A helical surface that mixes acidic side chains with small nonpolar patches poses a chemical problem: a binder must cover the patches without stripping water from charges it cannot pair. The target here, a DUF4164 domain-containing protein from Labrys, presents such a surface to a nanobody.

Target sequence: MTQPISSQDLLTRRLRLVAGLSALNEQALKLTQVIAGVDMEVLRLELALKQAPAEGELARELRCDLQAMRESADVTAGRQRECAGRIETAEQEIEELDRLLRQAVEREGRAP

Starting nanobody: QVQLVESGGGLVQPGGSLRLSCAASGFTFSGNRMNWVRQPPGKGLEWVSDISPDGSDTTYADSVEGRFTIIRDNDKKMVYLQMTSLKTEDTAVYYCARGGSRLVAFLVIQNLGYEGQGTQVTVSS

The predicted pose of the binder on its target:
């Protein structure tokens, strides 16, 4: 039979998970800001392309930029999904640690 | 698939010269305006220079004008940055990037991350 995990050990694990979750939430905010900036630039480029002469160096350059920004949007969306998944996992782990912590506190409060 | 490989960096004394190279693949090189951007230690990205798709129009940041020259070779899919009269303030990681504006170039570097690894330039006595 294994020894039950102490409340002190569980609190230590929880502190590490909370620090990690805080970093993930900061990253999620930064990714949201990046996505907004890329989306605005795509709209600006689409408008500029509609207003440019249909043939010429300007239109070709704008199409190249638009492709680069759409690729950037796809990459950033993937990073956002990954970050959201990591946040969800960390939140589930903290919920489980909180259940275990309550159990450990009850065990340790009982007199031998 | 998009790949930019910067090279030519190194350690140089103030007043020295370096030529940076950028080999491009995986996108329509001749249709893109190309940029050099740098990141000094502990600081954000700083735009350095750009060159139009056909090479006819070049611009430079005030801090490097007269000292740096941007060149491209569309047949070889290469961009170069010839640097002379180097100063300690030029110490940075240098990146090349596509983009018709400084904002597009910065977003490409920040979001696509893997287009190029950069090349370190250190100007120190």
């Amino acid at each position: 039979m294994t020894q039950p995990i102490s409340s002190q050990d569980l609190l230590t694990r929880r502190l590490r998970l909370v620090a990690g979750l805080s970093a993930l939430n900061e990253q999620a905010l930064k990714l949201t800001q990046v996505i907004a900036g890329v989306d605005m630039e795509v709209l600006r480029l689409e408008l500029a392309l509609k207003q440019a002469p249909a043939e010429g160096e300007l239109a070709r350059e704008l199409r190249c930029d638009l492709q680069a920004m759409r690729e950037s949007a796809d990459v950033t969306a993937g990073r956002q999904r990954e970050c959201a998944g990591r946040i969800e996992t960390a939140e589930q782990e903290i919920e489980e640690l909180d259940r275990l912590l309550r159990q450990a506190v009850e065990r340790e409060g009982r007199a031998p | 698939q998009v790949q930019l490989v910067e090279s030519g960096g190194g350690l140089v004394q103030p007043g020295g010269s370096l030529r940076l190279s950028c080999a491009a693949s995986g996108f329509t090189f001749s249709g893109n305006r190309m940029n050099w951007v740098r990141q000094p230690p502990g600081k954000g990205l700083e735009w350095v220079s750009d060159i139009s798709p056909d090479g006819s129009d070049t611009t430079y940041a005030d801090s490097v004008e007269g000292r740096f020259t941007i060149i491209r070779d569309n047949d070889k899919k290469m961009v170069y940055l010839q640097m002379t009269s180097l100063k300690t303030e030029d110490t940075a990681v240098y990146y090349c990037a596509r983009g018709g504006s400084r904002l597009v170039a910065f977003l490409v570097i920040q979001n696509l991350g893997y287009e190029g690894q950069g090349t370190q330039v250190t100007v120190s006595s």

All structures are predicted, and every ranking is computed from their interfaces rather than measured. Numbering is sequential along each chain, not by an antibody scheme. Each trial mutates the best binder so far, called the template, and is compared with it.

## Trial 1: R98M

What happens when R98M replaces the arginine at the base of the binder's CDR3 loop?

Result: The variant ranks far worse. R98 lies against target A68 and forms a salt bridge with target E71. Methionine is long but uncharged, so the missing bridge is a plausible cost, although the variant yields no reliable pose to check.

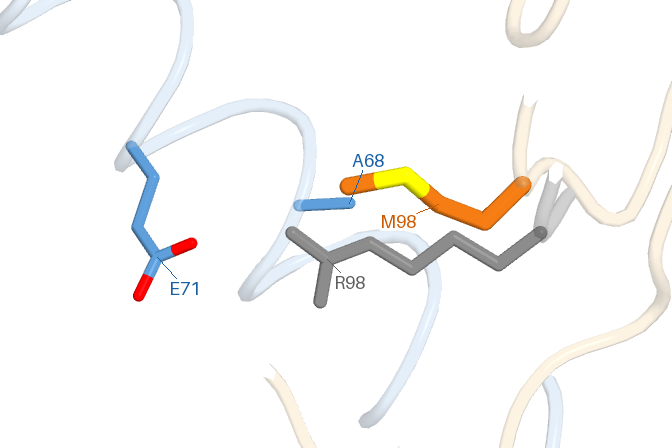
R98M near target A68 and E71, with the old side chain gray, the new one orange and target residues blue. Dashes in these pictures mark polar contacts in a single prediction; some don't hold up in repeat predictions, and the text doesn't count them.

## Trial 2: P53K

Does the positive charge that P53K brings to CDR2 help?

Result: The ranking is about the same, and the template stays. P53 rests on target E61, whereas lysine pairs with target E57 but also approaches the like charge of target R60. Binder R33 loses its salt bridge to E61, so gains and losses may cancel.

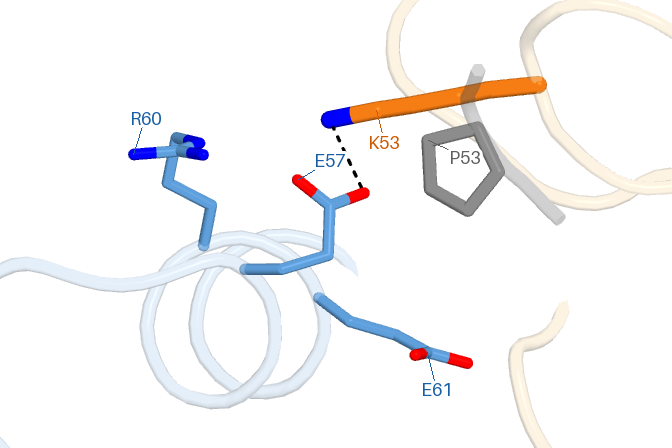
P53K with target E57, R60 and E61.

## Trial 3: G31L/V104H

How does G31L/V104H, enlarging residues in CDR1 and CDR3, fare?

Result: It ranks far worse, with no dependable pose. G31 only grazes the target, while V104 sits against target E41, D65 and M69. A larger, polar histidine may fit poorly there, but the two mutations cannot be separated.

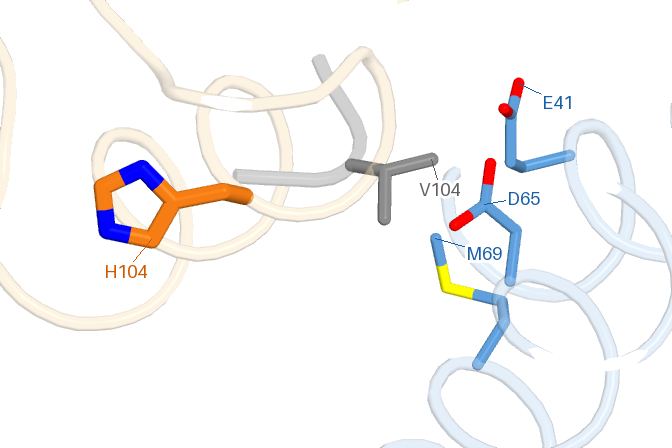
V104H with target E41, D65 and M69.

## Trial 4: R98L

Can a branched hydrocarbon stand in for arginine in R98L?

Result: This variant also ranks far worse and cannot be placed reliably. Like methionine, leucine offers no charge to target E71, which suggests that nonpolar contact alone is a poor substitute.

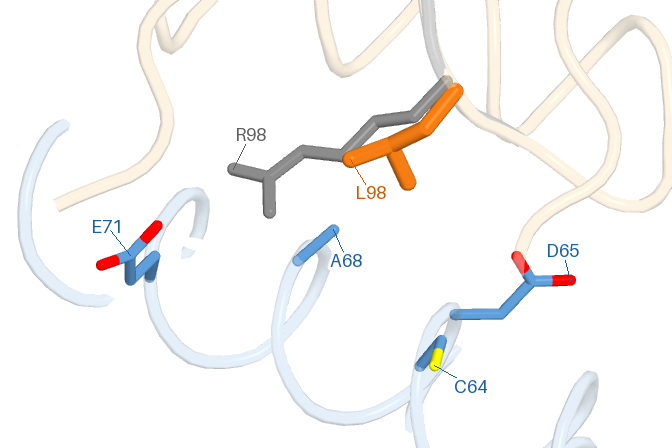
R98L with target C64, D65, A68 and E71.

## Trial 5: L112A

What follows from trimming a CDR3 side chain with L112A?

Result: The design ranks better and becomes the template. L112 lies on target S72 and V75, while alanine merely brushes target R79. However, binder L107 gains contact with target G37 and E41, and binder N111 with V75. Removing bulk may let the loop settle more closely.

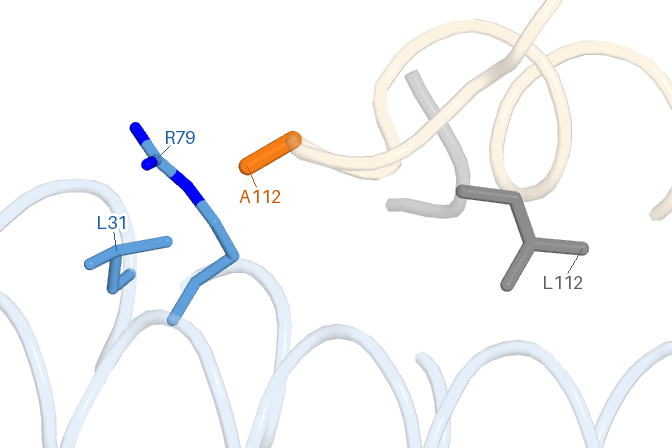
L112A with target L31 and R79, the old binder laid onto the new pose.

## Trial 6: G100M

How does the binder respond when G100M gives a CDR3 glycine a side chain?

Result: It ranks far worse, and no trustworthy pose emerges. The G100 backbone hydrogen-bonds to target D65. Methionine might crowd its neighbours in this template or alter the loop shape that presents this bond.

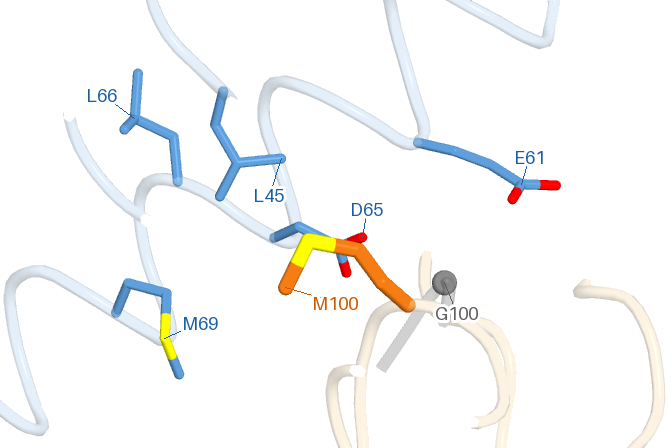
G100M laid onto the earlier design's pose, near target E61, D65 and M69.

## Trial 7: N32L/S101K

Is N32L/S101K, adding hydrocarbon to CDR1 and charge to CDR3, a useful pair?

Result: The pair ranks far worse. In the template, N32 contacts target C64, and S101 skims target E41 and D65. Lysine looks complementary to those acids, but without a credible pose or single mutations, the cause stays unresolved.

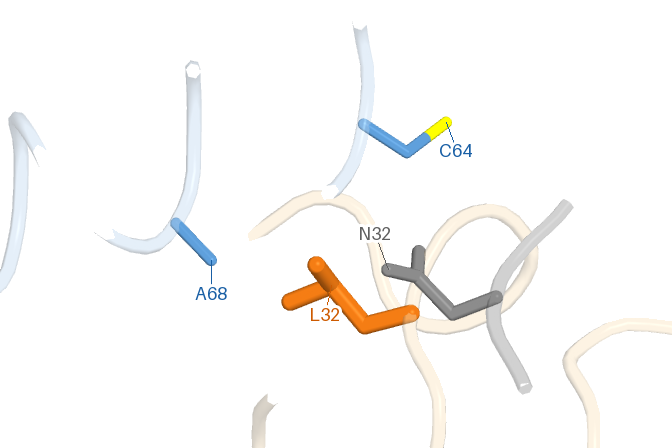
N32L with target C64 and A68.

## Trial 8: G113I

What does G113I do near the end of CDR3?

Result: It ranks better and is carried forward with L112A. G113 lightly touches target R79, and isoleucine makes no lasting target contact. Instead, binder Q110 now meets target V34, and binder Y114 meets target L31 and R79. The benefit seems indirect, perhaps because a branched residue restricts the loop's shape.

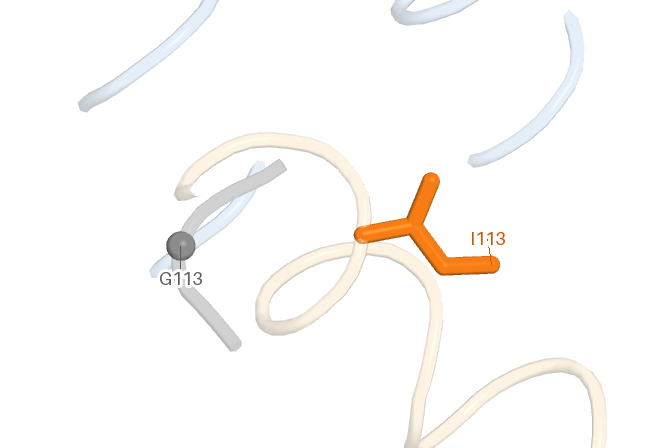
G113I, the old binder laid onto the new pose, with no target residue close enough to draw.

## Trial 9: G31D/N111A

Where does G31D/N111A, adding an acid to CDR1 and removing an amide from CDR3, place the design?

Result: The design ranks better, and both mutations join the template. Position 31 grazes target C64 before and after. In the outgoing template, N111 contacts target V75 and hydrogen-bonds to target T76; alanine rests on target S72 instead. Binder E115 also loses contact with target R79. These changes do not clearly explain the gain, and neither mutation can be credited alone.

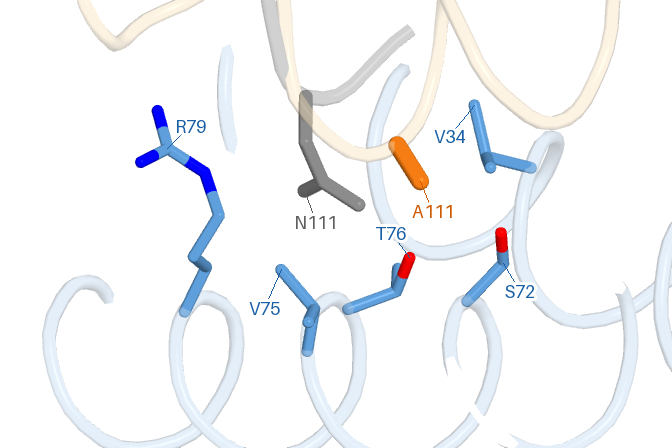
N111A with target S72, V75, T76 and R79.

## Trial 10: R98N/G100H

What if two nearby positions change together, as in R98N/G100H?

Result: The variant ranks about level and is not adopted. N98 lacks the bridge to target E71 and scarcely reaches target A68. H100 keeps the backbone bond to target D65 and lies against both D65 and target E61. Binder V2 gains contact with E71, binder L103 with target E41, and binder S101 adds a backbone bond to D65. These contacts may offset the lost bridge, so neither R98 nor G100 is indispensable in every setting.

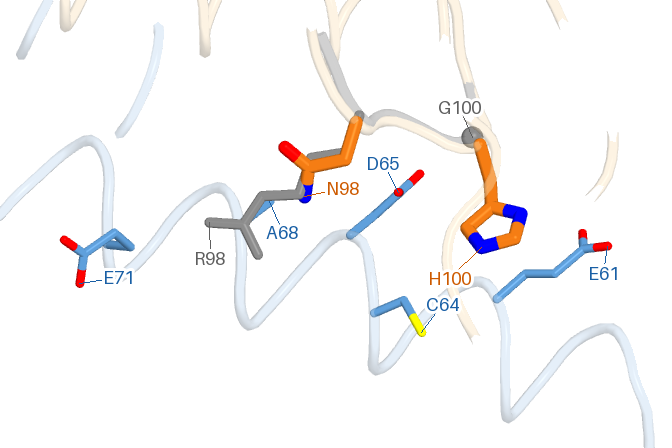
R98N/G100H with target E61, D65, A68 and E71.

## Trial 11: G100N

With R98 in place, how does G100N perform?

Result: It ranks far worse, leaving no reliable view of the backbone bond to target D65. Size alone cannot explain this, since the larger histidine is tolerated alongside R98N. What position 100 accepts may depend on both its side chain and residue 98.

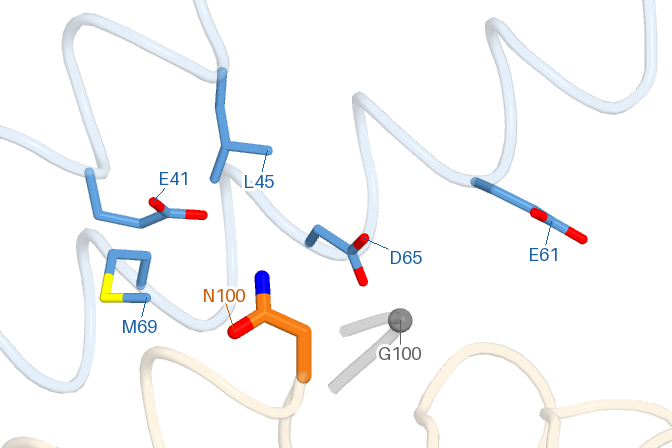
G100N with target E41, E61, D65 and M69.

## Trial 12: N32V

Does exchanging an amide for a hydrocarbon with N32V suit CDR1?

Result: The design ranks worse. Both residues lie against target C64, so the contacts do not explain the drop. Asparagine's polarity or backbone preferences may suit this loop.

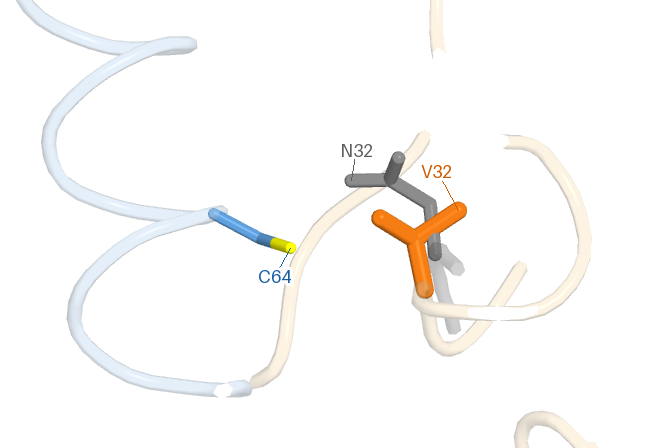
N32V beside target C64.

## Trial 13: R98L

Does R98L behave differently in the present template?

Result: Again it ranks far worse, this time with an interpretable pose. Leucine keeps the contact with target A68 but loses the bridge to target E71. Binder L103 gains contact with target E41, and binder I113 with target S72 and V75, yet these apparently cannot make up for the charge pair.

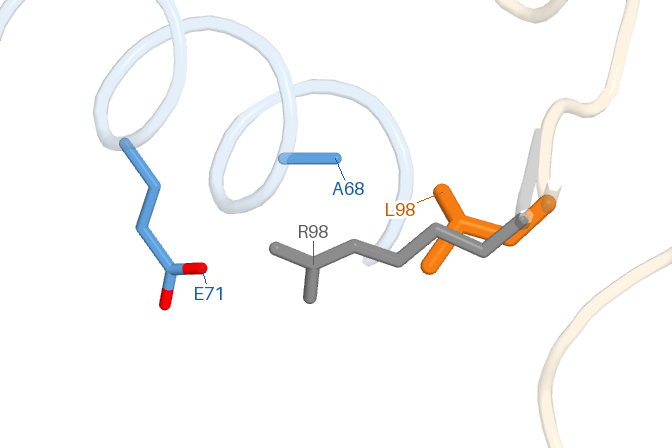
R98L with target A68 and E71.

## Trial 14: Y114W

Is a larger aromatic side chain, from Y114W, useful at the end of CDR3?

Result: The ranking hardly moves, so tyrosine stays. Either residue lies against target R79, and the extra ring surface seems to add little.

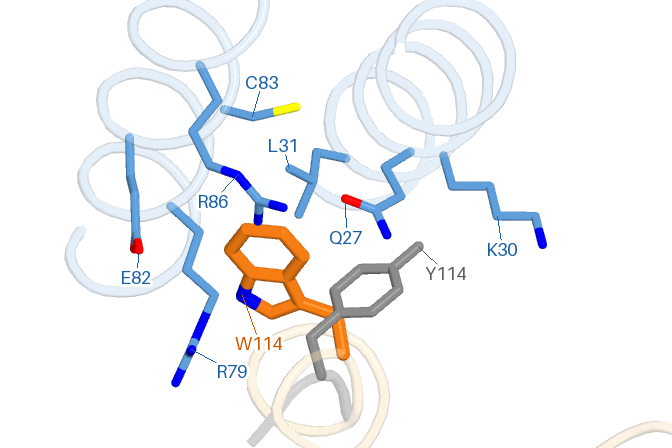
Y114W with target residues including L31, R79 and E82.

## Trial 15: L103M

What comes of the more flexible CDR3 side chain in L103M?

Result: It ranks about the same and is not kept. Leucine only skims target E41, while methionine makes fuller contact. Nonpolar contact with this acidic residue may be worth little by itself.

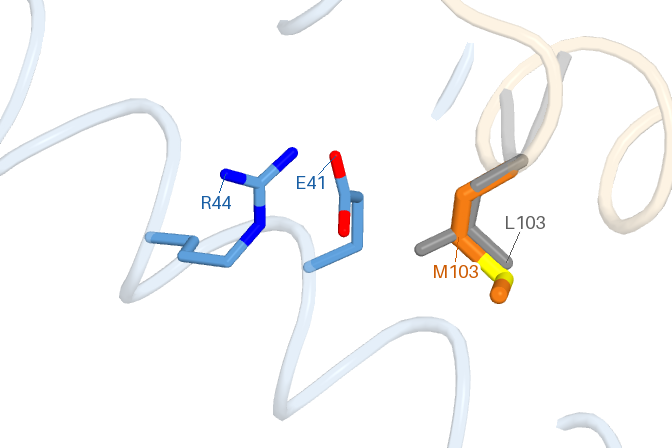
L103M with target E41 and R44.

## Trial 16: V108L/Q110E

How does V108L/Q110E, adding bulk and negative charge to CDR3, compare?

Result: It ranks worse. V108 just brushes target A68, M69 and S72, and leucine presses more closely on the first two. Position 110 trades contact with target V34 for a salt bridge to target K30, while binder A111 loses S72. The losses may outweigh the new contacts, though neither mutation is tested alone.

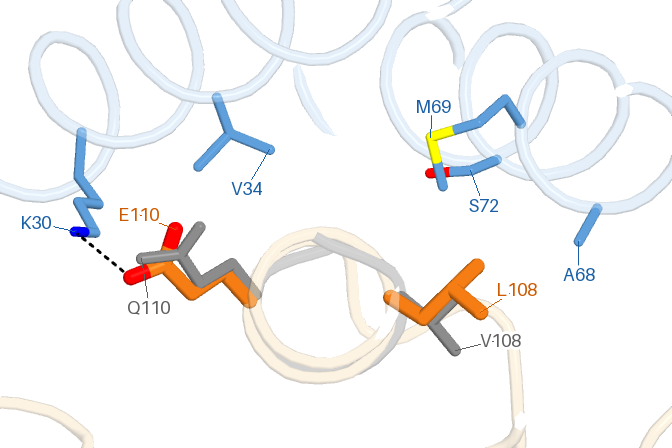
V108L/Q110E with target K30, V34, A68, M69 and S72.

## What the target wants

The best design carries G31D/N111A/L112A/G113I. It ranks far better than the start, and its interface is predicted with confidence.

Final sequence: QVQLVESGGGLVQPGGSLRLSCAASGFTFSDNRMNWVRQPPGKGLEWVSDISPDGSDTTYADSVEGRFTIIRDNDKKMVYLQMTSLKTEDTAVYYCARGGSRLVAFLVIQAAIYEGQGTQVTVSS

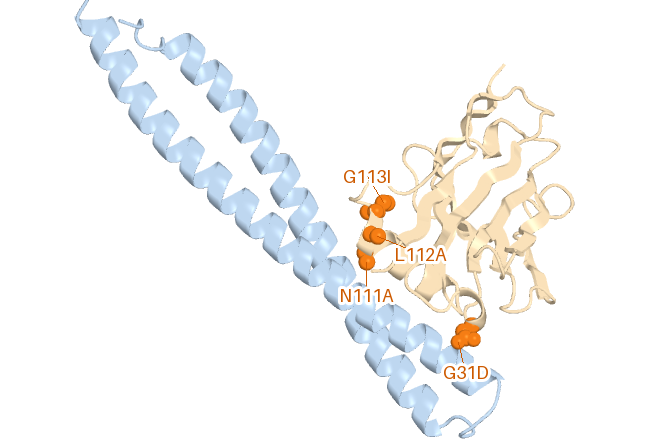
The final complex, with the target pale blue, the binder pale orange and side chains that differ from the start as orange spheres.

The predictions favor polar partners for the target's acids: binder R33 pairs with E61, R98 pairs with E71, and the G100 backbone bonds to D65. Nonpolar replacements at 98 and lone changes to methionine or asparagine at 100 are best avoided, while R98N/G100H only breaks even. Against target C64, binder position 32 does better with asparagine than valine.

Close side-chain contact supplies the rest. Binder V104 meets target E41 and D65, and binder L107 covers target G37, V38, E41 and M69. Binder Q110, A111 and Y114 rest on target V34, S72 and R79 respectively, with either tyrosine or tryptophan serving at 114.

Late in CDR3, the predictions favor a small residue at 112 and isoleucine over glycine at 113, apparently to help neighbouring residues reach the target. Alanine at 111 is supported only together with aspartate at 31. They give no advantage to a new salt bridge that comes at the expense of existing contacts.